Researcher: The target is a DUF4348 domain-containing protein from Chryseobacterium.

Target sequence: MEAKEFKSLVLEVTLKCVDRRPEDWFTFNDKMNTHFVQDNYQPQNIRMDKDELPIIECDLDDSYFLITTDRIISINDGIFDSVNFFNMFDFCGTNEKLNYRNTNEELPKVDTLCIKKVDGGKLIAKIDSHYPAFFTKILIYNILVYKKEGRWYLNPGKRDYK

Starting minibinder sequence: MEKLLKRAEKILKKLKKIMEEYNGEAEMEVKFAYDEAFYMVDILKYYIKKGLPPEKKKEFLKKAKKILDRLEKKLEEYVKKNR

Modeller: Every structure here, and every gain, loss or unchanged outcome, is a computational estimate rather than a measurement.

Researcher: Does F32D, in the binder's second helix, retain, exceed or fall short of the starting design's predicted binding?

Modeller: It falls far short. Binder F32 nestles among target K137, I138, Y141 and Y153, whereas the aspartate variant cannot be placed reliably on the target. A short, charged side chain probably makes a poor substitute for a ring against this largely nonpolar surface. The starting design remains the incumbent, the best so far and the basis for the next step.

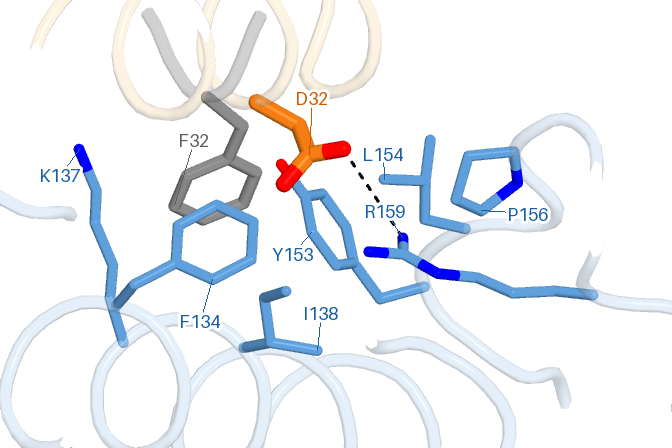
F32D near target K137, I138 and Y153, with the old side chain gray, the new one orange and target residues blue. Here and below, any dashes link polar atoms that lie close in one sampled model; the discussion ignores those that don't recur across predictions.

Researcher: Would you expect E29D, in the same helix, to loosen the binder's hold?

Modeller: No, the predicted hold tightens. Binder E29 rests against target Y153, and D29 keeps that contact while adding a hydrogen bond to it. Aspartate carries the same charge on a shorter side chain, which may position the carboxylate better for the tyrosine. E29D joins the incumbent.

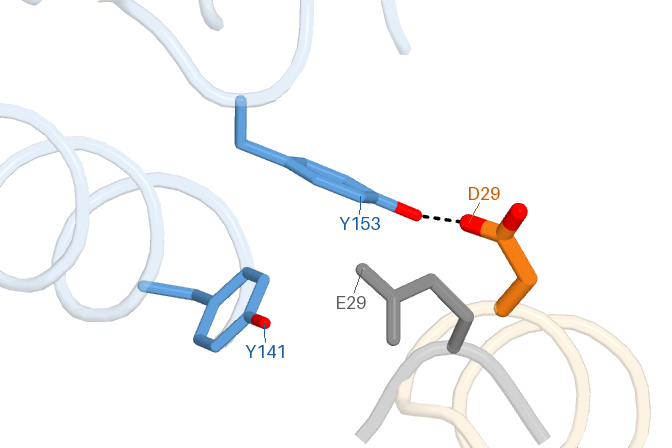
E29D beside target Y141 and Y153.

Researcher: Does F32L show enhanced affinity over the incumbent?

Modeller: No, predicted affinity is diminished. Leucine still touches target I138 and Y141 but loses K137 and Y153. The binder shifts: among other changes, its K31 gains a salt bridge to target D90 and its D42 loses a hydrogen bond to target H130. Being nonpolar seems insufficient here without the ring's breadth, and F32 stays.

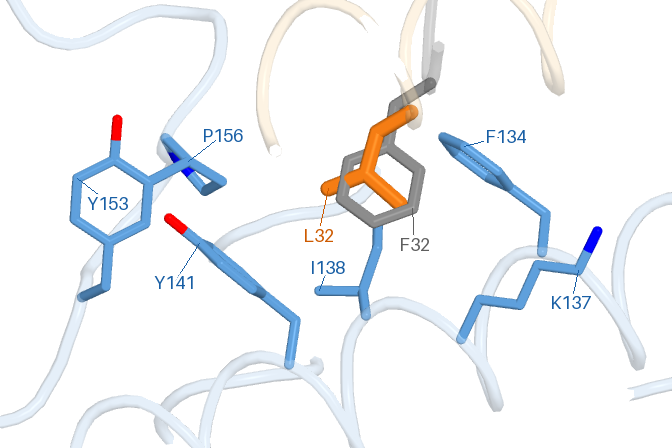
F32L among target K137, I138, Y141 and Y153.

Researcher: How does E36Q+D42L, both in the second helix, compare with the incumbent's binding?

Modeller: It is predicted to fall short. Binder E36 lies close to the like-charged target D19, and Q36 turns that into a hydrogen bond. Meanwhile, binder L42 meets target L107 and P108 but gives up D42's contact with target F28 and hydrogen bond to H130, and the pose moves. Those losses may outweigh the charge relief, though this step cannot separate the mutations. Neither is kept.

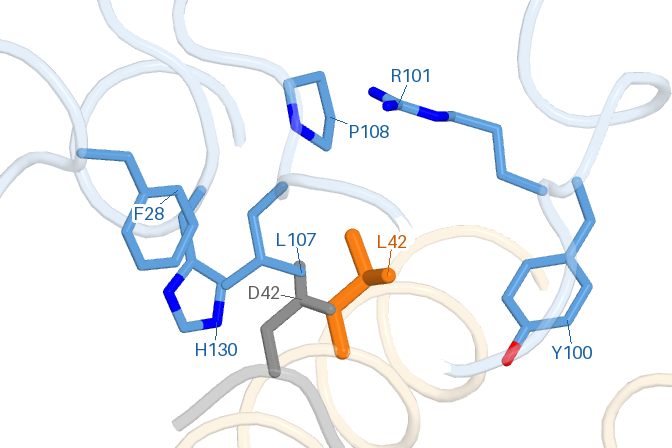
D42L with target F28, L107, P108 and H130.

Researcher: Would L12F, in the first helix, loosen the hold?

Modeller: No, the modelled hold is about the same. Binder L12 has no lasting contact with the target, while phenylalanine reaches target R101 and T103. Brushing these polar residues apparently adds little, so the incumbent keeps leucine.

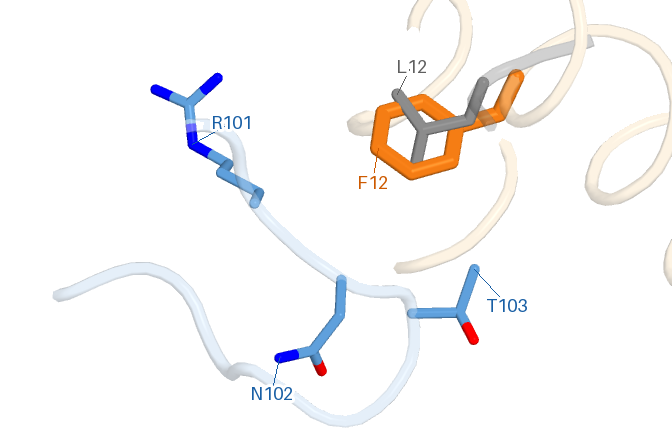
L12F near target R101, N102 and T103.

Researcher: Does F32W+Y39R, in the second helix, enhance affinity?

Modeller: No, computed affinity drops sharply, and the pair is dropped. In the incumbent, F32 covers the patch around target I138, while binder Y39 hydrogen-bonds to target D111 and lies against H130 and F134. The variant has no dependable bound arrangement, and this step alone cannot say which mutation is responsible.

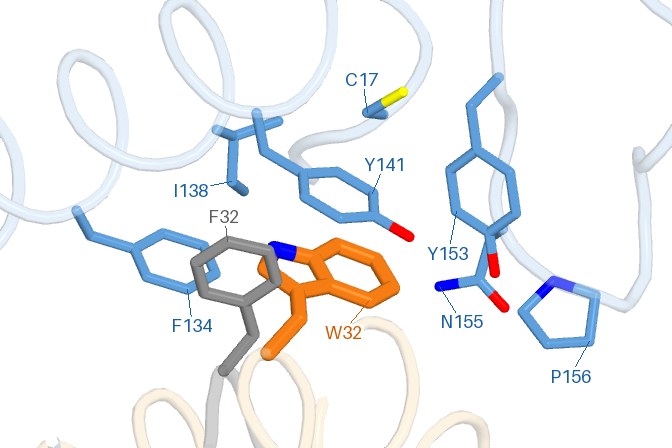
F32W among target F134, I138, Y141 and Y153.

Researcher: Does Y39H match, beat or fall below the incumbent's binding?

Modeller: It falls below it in the prediction. Histidine stays against target H130 and F134 and forms a hydrogen bond to H130, but the bond to target D111 disappears. Binder D42 also loses its own bond to H130. Tyrosine's longer reach to D111 probably matters, and Y39 stays.

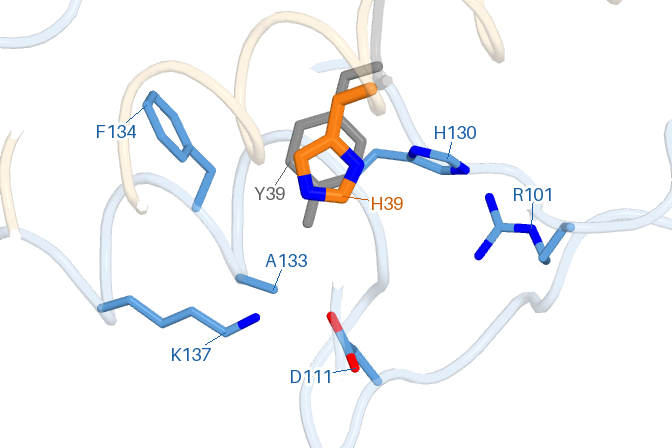
Y39H with target D111, H130 and F134.

Researcher: Would you expect F38K+Y39H, neighbours in the second helix, to weaken the hold?

Modeller: Yes, the predicted hold is far weaker, with no trustworthy pose. Binder F38 leans on target R101, so lysine might bring like charges together. The pair fares worse than Y39H alone, suggesting that F38K adds harm, at least alongside histidine. The incumbent stands.

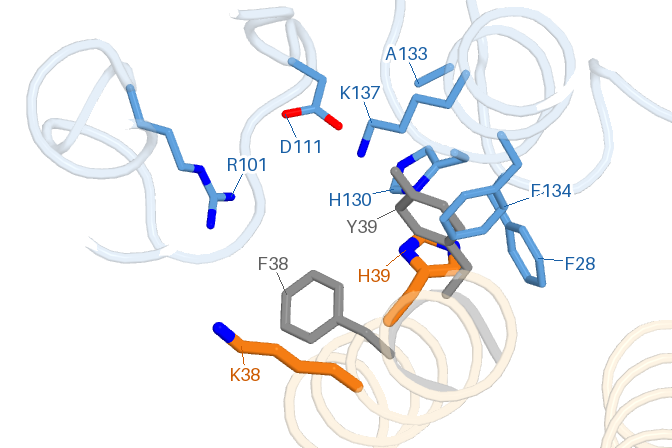
F38K+Y39H near target R101, D111, H130 and F134.

Researcher: Does Y39R by itself improve affinity?

Modeller: No, expected affinity is greatly reduced, and the binder's placement becomes uncertain. Arginine could in principle pair with target D111, but it apparently cannot replace a ring that lies against target H130 and F134 while presenting a hydroxyl. Y39R is rejected. It could also account for the result of F32W+Y39R, leaving tryptophan's own effect unknown.

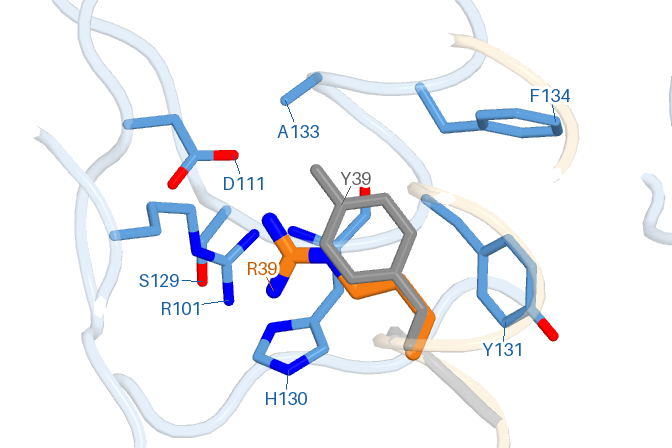
Y39R laid onto the earlier design's pose, near target D111, H130 and F134.

Researcher: Does G24Q+M28T retain, exceed or fall short of the incumbent's binding?

Modeller: Its computed binding falls short. Binder position 24, in a loop, makes no persistent target contact as either residue. In the second helix, M28 touches target F91 and Y141, whereas threonine reaches only Y141, and the binder repositions. Losing methionine's reach or glycine's flexibility could each be costly. Neither mutation carries forward.

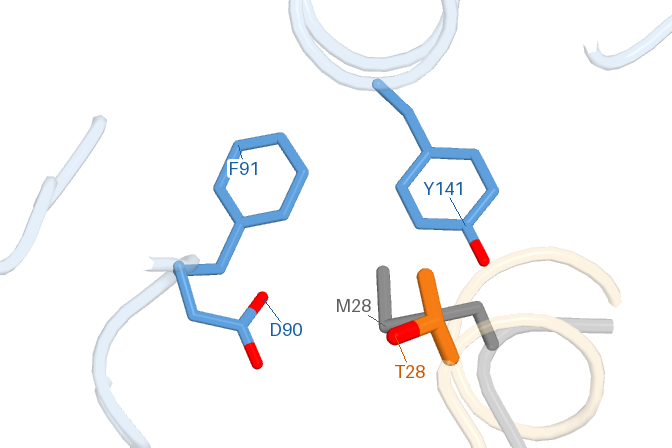
M28T beside target D90, F91 and Y141.

Researcher: Would you expect K31R, in the second helix, to loosen the hold?

Modeller: No, it is predicted to tighten it. Binder K31 hydrogen-bonds to target T94, while arginine instead forms a salt bridge with target D90, plausibly helped by its longer reach and broad charged tip. Elsewhere, binder E25 pairs with target K116, and binder K16 and Y34 hydrogen-bond to the backbone of target L98 and K97, respectively. The benefit may be spread across these contacts. K31R joins E29D in the incumbent.

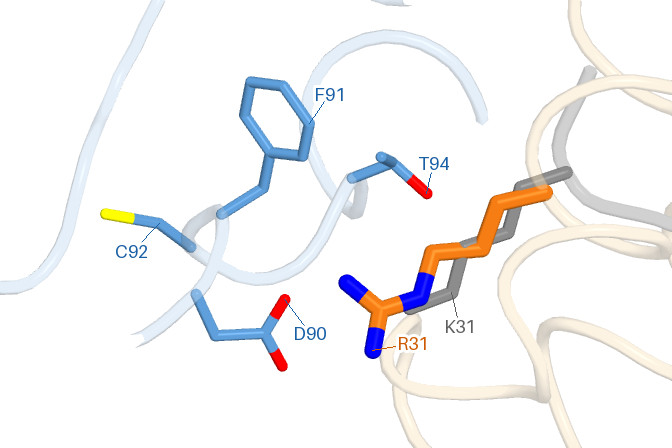
K31R with target D90, F91 and T94.

Researcher: Does K66E, in the third helix, show enhanced affinity?

Modeller: No, predicted affinity is comparable. Binder K66 touches target Y161, and glutamate finds no regular partner. The salt bridge from binder K63 to target D24 also goes, as does binder Y34's bond to the target backbone. These contacts seem dispensable here, but with no gain the incumbent keeps K66.

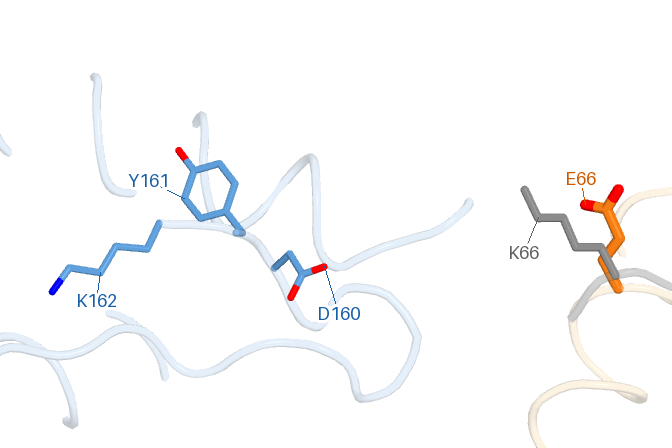
K66E near target D160, Y161 and K162.

Researcher: With R31 now present, does F32L match, exceed or trail the incumbent's binding?

Modeller: Its modelled binding trails again. Leucine keeps target K137, I138 and Y153 but misses F134 and Y141, and binder K16 and Y34 lose their bonds to the target backbone. In both backgrounds leucine covers only part of the patch, which likely explains the loss. F32 remains.

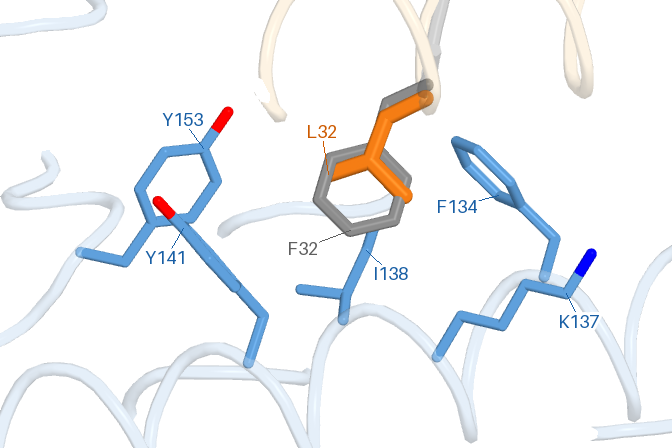
F32L with target F134, K137, I138, Y141 and Y153.

Researcher: Would R70E, in the third helix, loosen the binder's grip?

Modeller: Yes, the predicted grip loosens greatly. Binder R70 forms a salt bridge with target D19, despite lying near the positive target R159. Glutamate makes no stable contact, and the bridge from binder E25 to target K116 also vanishes. Pairing with D19 appears to be worth more than escaping R159, and R70 stays.

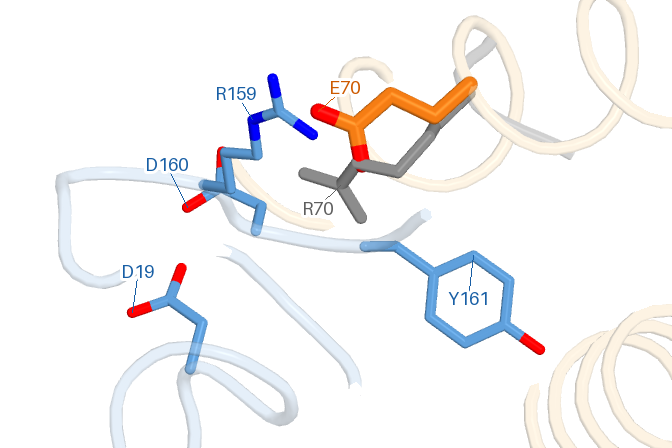
R70E near target D19, R159 and Y161.

Researcher: Does M19Y, in the first helix, raise affinity over the incumbent?

Modeller: No, computed affinity is much lower. Binder M19 rests on target L98, and tyrosine touches T94 as well. However, binder K16 and Y34 lose their bonds to the target backbone, and binder E25 loses its salt bridge. The stiff, bulky ring may unsettle those neighbouring polar contacts. Methionine is retained.

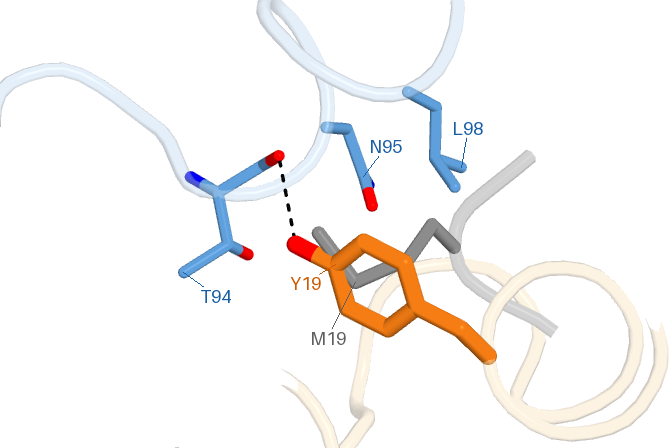
M19Y beside target T94, N95 and L98.

Researcher: Does F32G retain, exceed or fall short of the incumbent's binding?

Modeller: It is predicted to fall far short, and no convincing bound structure emerges. Glycine removes the side chain spanning target F134, K137, I138, Y141 and Y153, and may also destabilize the binder's second helix. The incumbent is unchanged.

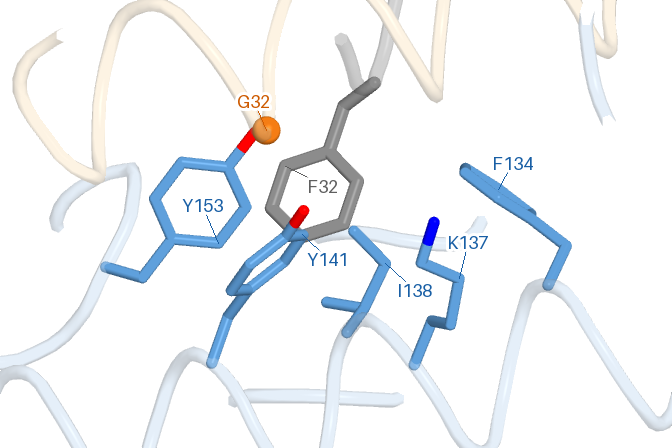
F32G among target F134, K137, I138, Y141 and Y153.

Researcher: Would you expect E36S+F38Y, both in the second helix, to loosen the hold?

Modeller: No, the predicted hold becomes far tighter. Binder S36 removes the negative charge beside target D19, hydrogen-bonds to target R20 and keeps touching F134. Binder Y38 stays against target R101, exchanging F38's contacts with target K97 and Y100 for L107. Binder D29 also gains a salt bridge to target K162, although binder K74 now sits near that like charge. Charge relief and new hydrogen bonding are plausible causes, but neither mutation can take the credit alone. Both are kept.

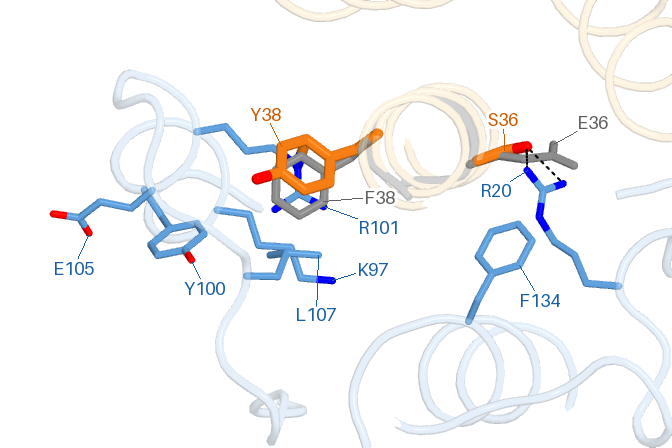
E36S+F38Y with target R20, R101, L107 and F134.

Researcher: Which design is best overall?

Modeller: The one carrying E29D+K31R+E36S+F38Y. Its predicted binding is far better than the starting design's, and its interface is modelled with confidence.

Final sequence: MEKLLKRAEKILKKLKKIMEEYNGEAEMDVRFAYDSAYYMVDILKYYIKKGLPPEKKKEFLKKAKKILDRLEKKLEEYVKKNR

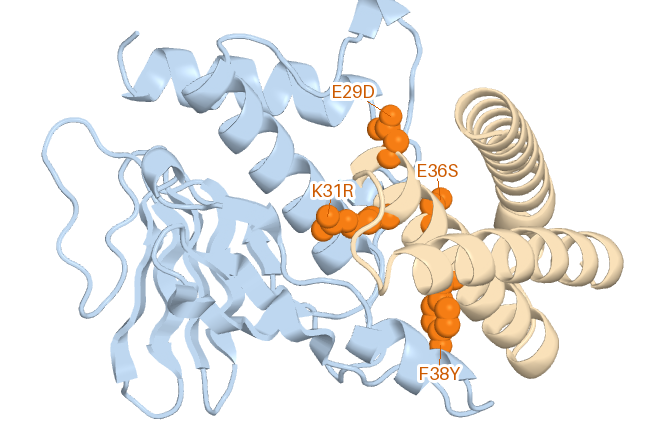
The whole final complex, with the target pale blue, the binder pale orange and side chains that differ from the start as orange spheres.

Researcher: What does this target want from a binder?

Modeller: The predictions favor a second helix anchored by aromatic side chains. Phenylalanine at binder position 32 covers target K137, I138, Y141 and Y153, while tyrosine at 39 lies against target H130 and F134 and reaches D111.

Around those anchors, they favor charged side chains of suitable length: binder D29 for target Y153 and K162, binder R31 for target D90, and binder R70 for target D19. Flexible methionine suits binder position 19, beside target L98. A small, neutral serine at 36 and tyrosine at 38 are favored together, and the case for keeping binder G24, M28 and D42 likewise rests on paired mutations.

The predictions argue against shrinking or charging binder position 32, histidine or arginine at 39, reversing the charge at 70, tyrosine at 19 and probably lysine at 38. As L12F and M19Y suggest, a side chain that touches more of the target does not necessarily improve predicted binding.